Nanobody design against an Elusimicrobiota RNA-binding protein

The target was an RNA-binding protein, or possibly one domain of it, from an unclassified member of the Elusimicrobiota. Its site combined a largely hydrophobic helical surface with an adjoining strand and several glutamates.

Target sequence: MAITPGSDVIEFLKKKLGLDEKIMVLPAVWEKVLGPLAAGAEITGIKSGQLLVDVVSSAHFQEITLRRREIINKINQHFGRERVVRDIKIRIKQTEA

Starting nanobody: QVQLVESGGGLVQAGGSLRLSCAASGRTGLIVILGWFRQAPGKEREFVAAIIRLVSDTYYADSVKGRFTISRDNAKNTVYLQMNSLKPEDTAVYYCAAIAAAKGDLTSPESYDYWGQGTQVTVSS

Numbering is sequential along each chain, with no antibody scheme applied. All structures and effects on binding were computed, and none was tested by experiment.

In the starting binder, CDR1 formed a salt bridge from R27 to target E31, while L30, V32 and I33 lay along the helix bearing target M24, P27 and E31. In CDR2, R53 paired with target E42 and hydrogen-bonded to the backbone of target I43. Binder L54 sat between target L26 and P27 and strand residues I43 to G45, with a backbone hydrogen bond to target I46. In CDR3, A102 rested on target M24. Each mutant was built on the best design so far, the incumbent.

1. With A102→G and K103→I in CDR3, predicted affinity seemingly stayed about level with the incumbent's. Glycine gave up most of alanine's contact with target M24, while isoleucine packed against target E21 and M24, where lysine had only grazed M24. The pose shifted, and binder L30 reached target P27. Gains and losses may have cancelled, and the starting design remained the incumbent.

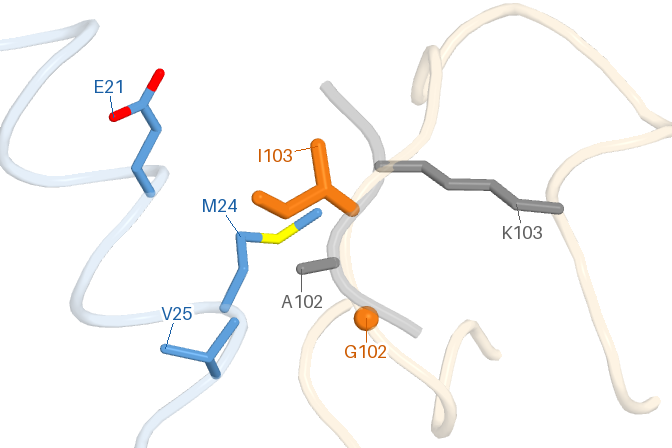
K103→I and A102→G near target E21, M24 and V25, with old side chains gray, new ones orange and target residues blue. Throughout, dashed lines are the polar contacts of just the one model drawn; the text goes by what most predictions agree on, which may be fewer bonds.

2. L54→V with D57→F, both in CDR2, appeared to impair predicted binding. No reliable pose emerged. Valine is shorter than leucine and might not span the gap between the target's helix and strand, though the phenylalanine, replacing an aspartate with no stable contact, could also have contributed.

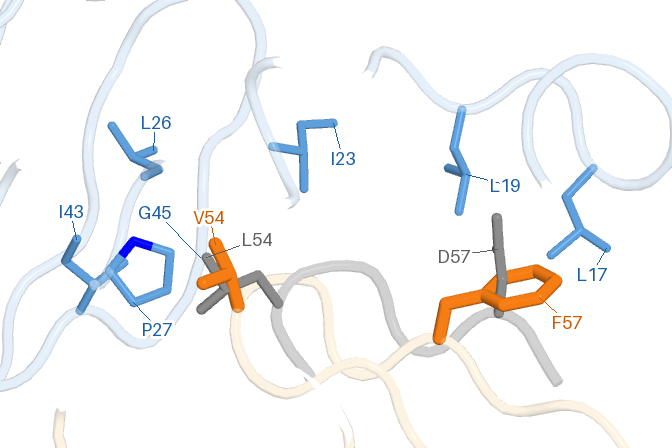
L54→V and D57→F near target L17, L19, L26, P27 and I43.

3. With T28→S and L54→V, the binder's modelled hold loosened greatly, and its placement was again uncertain. Binder T28 had only brushed target E42, so the shared valine, in place of a well-packed leucine, was the likelier cause.

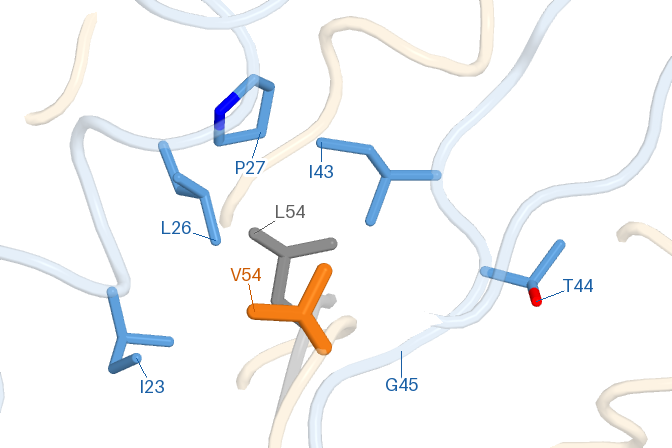
L54→V among target I23, L26, P27 and I43.

4. G29→Y with L54→N pushed predicted binding sharply downward and left no dependable pose. Asparagine would bring a polar amide into leucine's hydrophobic niche. Tyrosine might also have crowded target P27 and E42, which binder G29 had lightly touched.

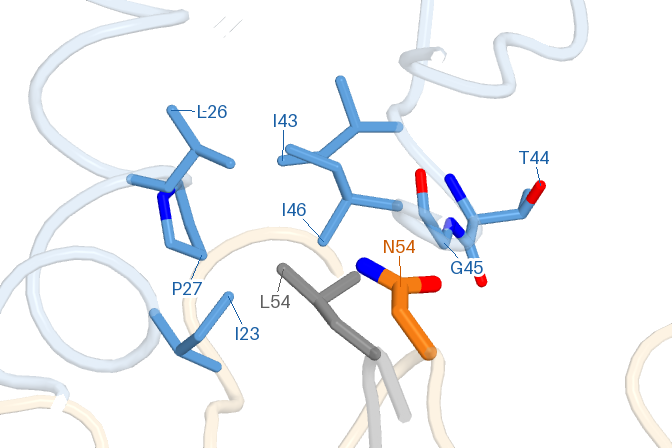
L54→N laid onto the earlier design's pose, with target L26, P27, I43 and I46.

5. The mutant carrying V55→A, D105→K and T107→S seemingly had lower predicted affinity than the incumbent, and could not be placed with confidence. Binder V55 had skimmed target I23 and I46, and the two CDR3 residues had made no lasting contact. Such sparse contacts did not explain the loss.

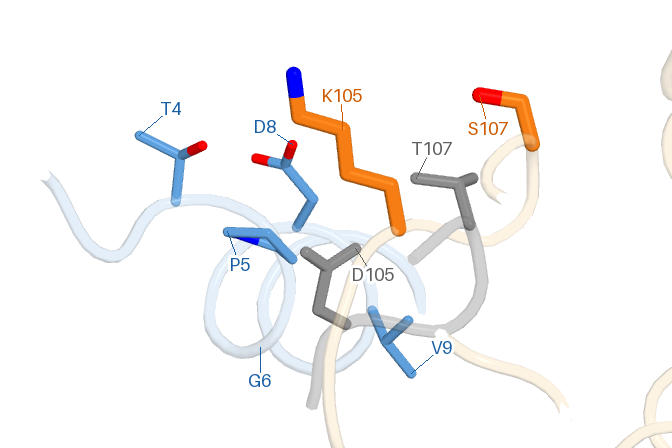
D105→K and T107→S near target T4, P5, D8 and V9.

6. L54→H with D57→R appeared to impair modelled binding severely. No trustworthy pose was found. Histidine's flat, polar ring was probably a poor substitute for leucine against target L26, P27 and I43, although the charge reversal at binder position 57 was not tested separately.

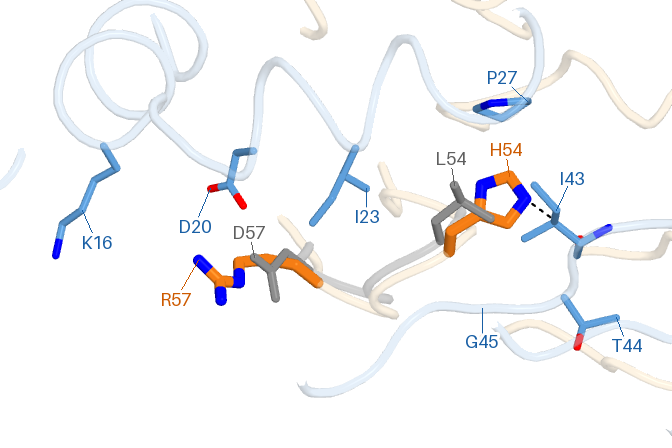
L54→H and D57→R near target K16, D20, P27 and I43.

7. With S56→G, A102→G and G104→K, the predicted hold tightened. The contacts offered little explanation: binder position 56 stayed clear of the target, G102 only grazed target M24, and K104 lost glycine's faint contact with target I10 and L13. The pose shifted, perhaps because moving glycines altered the shapes available to the loops. This mutant became the incumbent.

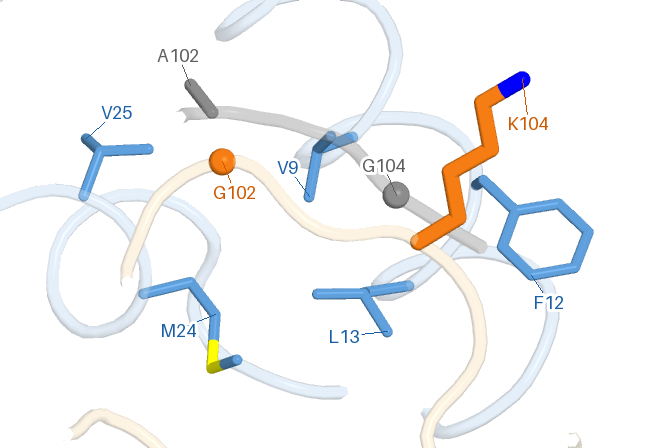
G104→K and A102→G near target V9, F12, L13 and M24.

8. L54→W with T107→L drove predicted binding steeply downward, with no credible pose. Binder T107 had made no stable contact, which put suspicion on the tryptophan. Though hydrophobic, its large ring was probably too bulky for leucine's place.

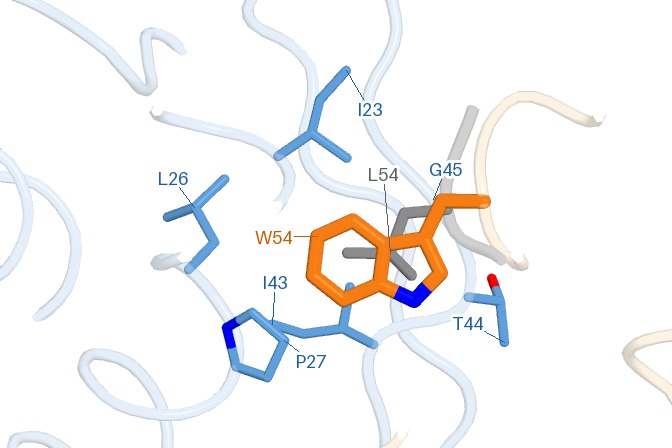
L54→W among target I23, L26, P27 and I43.

9. With K103→I and L106→P, predicted affinity seemingly rose above the incumbent's. Neither old side chain had held a contact. Now I103 packed against target E21, and P106 against target L17 and L19. Binder Y59 also settled on target L17 and hydrogen-bonded to its backbone, while binder L30 reached target P27. Proline may have stiffened CDR3 while covering exposed leucines, but neither change could be credited alone. Both were carried forward.

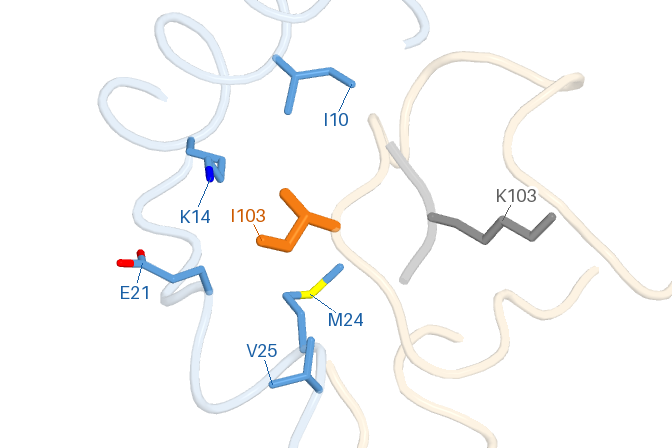
K103→I, with the old binder laid onto the new pose, near target I10, E21, M24 and V25.

10. I33→V with I103→P appeared to have little effect on predicted binding. Valine still met target M24, and proline added target M24 and V25 to the contact with E21. In a shifted pose, however, binder I52 and Y59 left target L19, and binder L54 left target L26. Y59 gained a hydrogen bond to target D20, but binder D57 came against that same like-charged residue. The exchange seemed even, and the incumbent stayed.

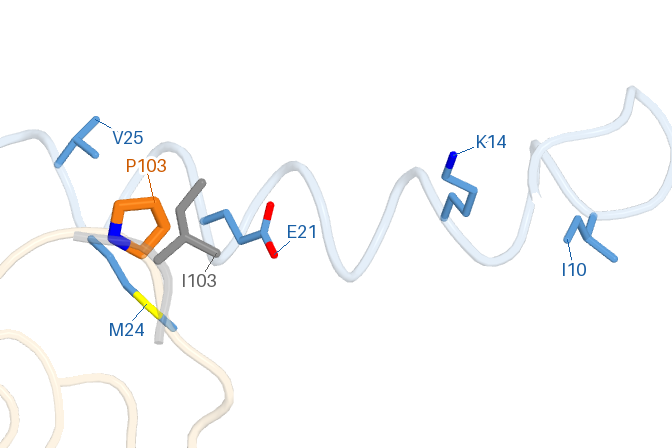
I103→P near target E21, M24 and V25.

11. With L54→D and D105→N, the modelled hold loosened drastically and no pose was convincing. Binder L54 had by now also packed against target I23, and burying a carboxylate in such nonpolar surroundings would be costly. Binder D105 had rested on target L13, so its replacement may have mattered too.

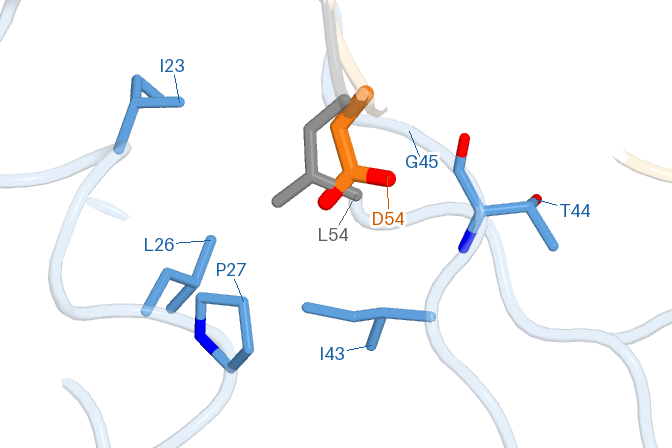
L54→D laid onto the earlier design's pose, with target I23, L26, P27 and I43.

12. G102→P with T107→K pushed predicted binding far downward. In the incumbent, G102 had formed a backbone hydrogen bond with target M24. Proline, which lacks an amide hydrogen and restricts the backbone, lost that contact, plausibly disturbing the whole fit. Binder L30, L54 and A101 also came away from target P27, I23 and A28, respectively. Position 107 stayed out of contact.

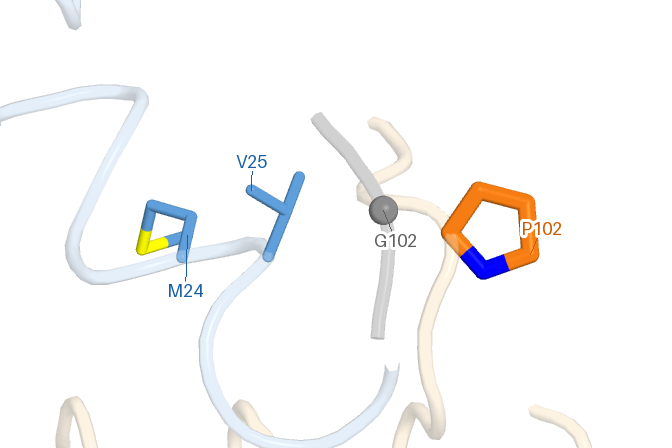
G102→P beside target M24 and V25.

13. The mutant with I33→V and L34→Y in CDR1 seemingly surpassed the incumbent in predicted affinity. Direct contacts did not account for this, since valine touched target M24 less and position 34 never engaged the target. The effect may have been indirect: binder I103 gained target V25 and binder D105 moved from target L13 to F12, although binder Y59 lost target L19. This mutant took over as incumbent.

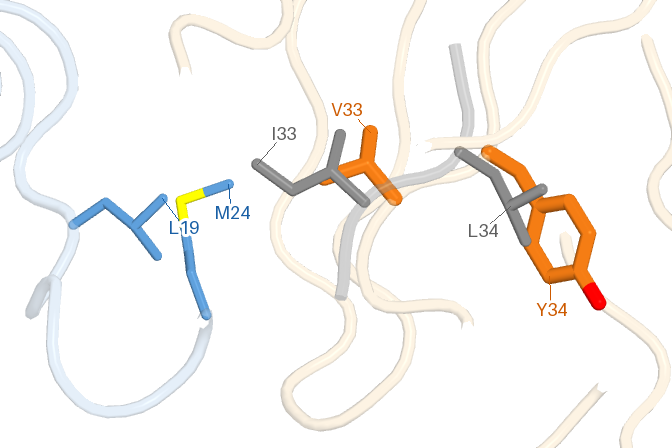
I33→V and L34→Y near target L19 and M24.

14. R27→N with V32→I appeared to impair predicted binding greatly. The short, neutral asparagine could not keep arginine's salt bridge to target E31, and isoleucine retained target M24 but lost P27. Either loss could have been responsible. New packing of binder Y59 on target L19 and binder I103 on target M24 did not compensate.

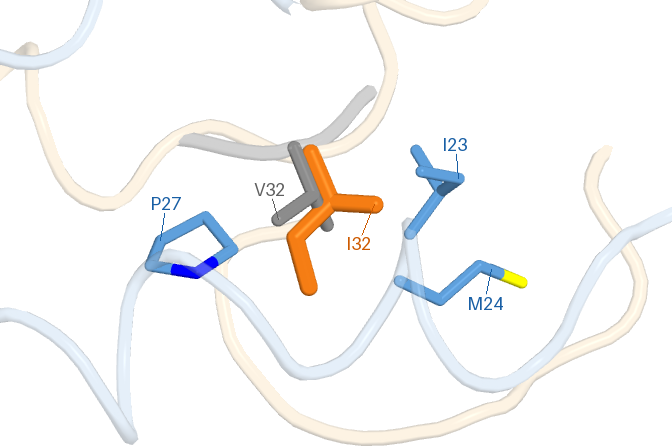
V32→I near target I23, M24 and P27.

15. With L54→D, D57→Y and K104→N, the computed hold became much looser, and the binder had no reliable placement. D57 had lacked stable contacts, and K104 had only brushed target V9, L13 and M24. As in mutant 11, a charge in leucine's hydrophobic niche was the likeliest cause.

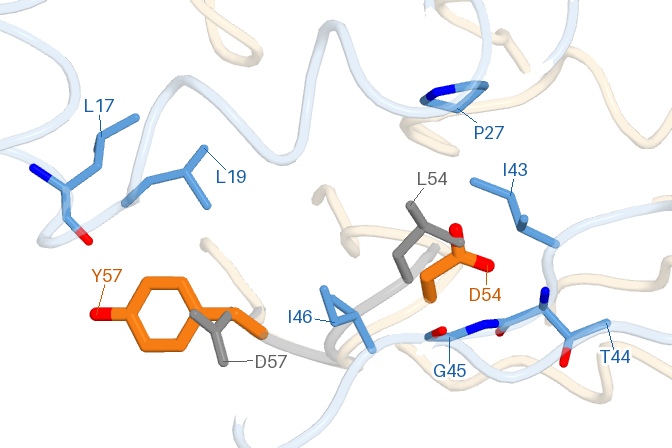
L54→D and D57→Y laid onto the earlier design's pose, with target L17, L19, P27 and I43.

16. T28→Y with L54→M sent predicted binding sharply downward. Tyrosine packed against target E42, which threonine had merely grazed, and hydrogen-bonded to target K93. Methionine kept most of leucine's neighbors and packed on target I46, but lost target T44 and the backbone hydrogen bond to I46. Binder D105 also left target F12. Leucine's branched shape may therefore matter beyond its hydrophobicity, though the tyrosine could share the blame.

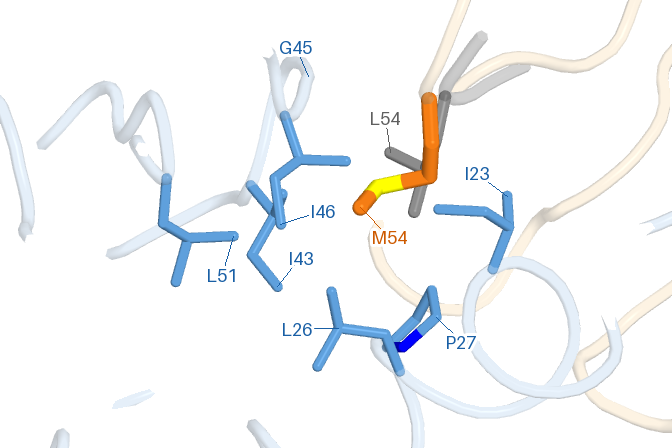
L54→M among target I23, L26, P27, I43 and I46.

17. With T28→I, V32→K and G102→E, predicted affinity seemingly fell far below the incumbent's, and no pose could be trusted. Binder T28 had been marginal, but V32 had packed on target M24 and P27, and G102 had bonded to the M24 backbone. Long, charged side chains probably suited neither position on this nonpolar helix face.

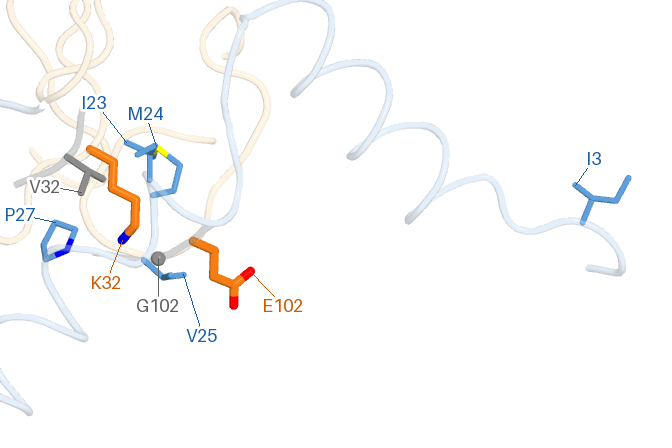
V32→K and G102→E near target I23, M24, V25 and P27.

18. A100→K with S108→K in CDR3 appeared to improve predicted binding. Neither position held a target contact before or after, so the contacts gave no reason. Longer-range attraction to the site's glutamates or a change in loop shape were possibilities only. Both lysines entered the incumbent.

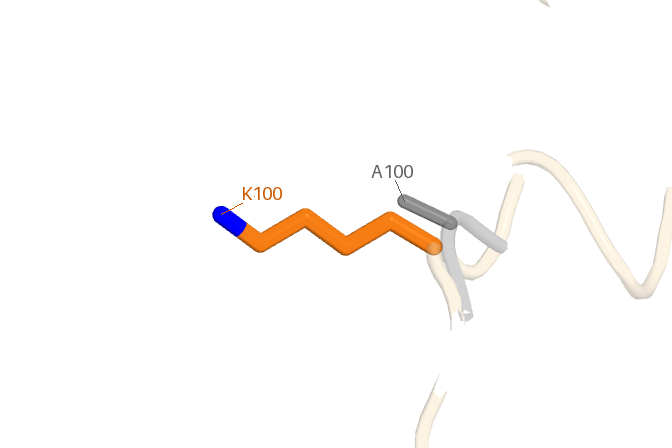
A100→K, with no target residue close enough to be drawn.

19. With G102→M and P106→I, the modelled hold loosened greatly. Methionine lost the backbone hydrogen bond to target M24, and isoleucine gave up proline's packing on target L17; both merely brushed M24. Binder I52 and Y59 left target L19 and L17, respectively. Binder V33 gained target M24, but binder D57 neared the like-charged target D20. Glycine and proline had probably supported a loop shape that these replacements disrupted.

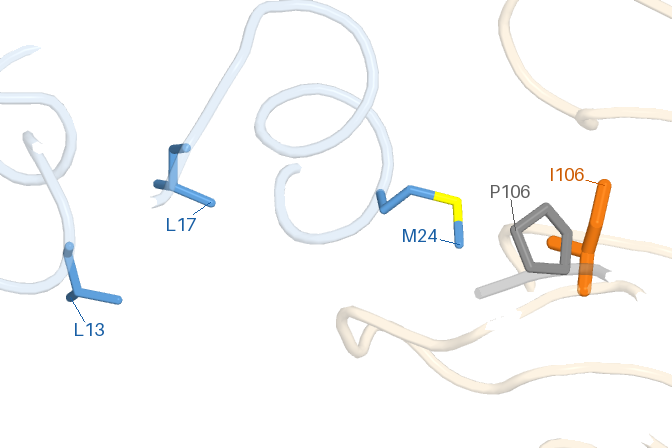
P106→I near target L13, L17 and M24.

The best design overall was mutant 18, which had a confidently modelled interface and was predicted to bind far better than the start. It carried I33→V, L34→Y, S56→G, A100→K, A102→G, K103→I, G104→K, L106→P and S108→K.

Final nanobody: QVQLVESGGGLVQAGGSLRLSCAASGRTGLIVVYGWFRQAPGKEREFVAAIIRLVGDTYYADSVKGRFTISRDNAKNTVYLQMNSLKPEDTAVYYCAAIKAGIKDPTKPESYDYWGQGTQVTVSS

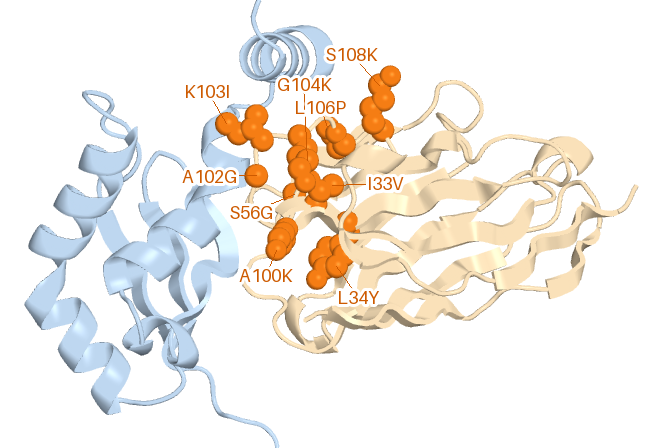
The whole final complex, with the target pale blue, the binder pale orange and side chains that differ from the start as orange spheres.

For this target, the predictions favored leucine at binder position 54, fitted between the helix at target I23, L26 and P27 and the strand from I43 to I46. Every mutant replacing it was predicted to bind worse, although each carried other changes too. Binder R27 and R53 supplied long, positive side chains for target E31 and E42. Binder L30, V32 and A101 covered the helix around target M24, P27 and A28, while I52, V55 and Y59 met target L19, I23 and L17, respectively.

In CDR3, the predictions favored glycine at 102 for its backbone bond to target M24, a hydrophobic side chain at 103 against target I10, E21 and V25, and proline at 106 on target L17, with D105 resting on target F12. They argued against smaller, bulkier, unbranched or polar residues at binder position 54, proline or long side chains at 102, charge at 32, and giving up the salt bridge to target E31.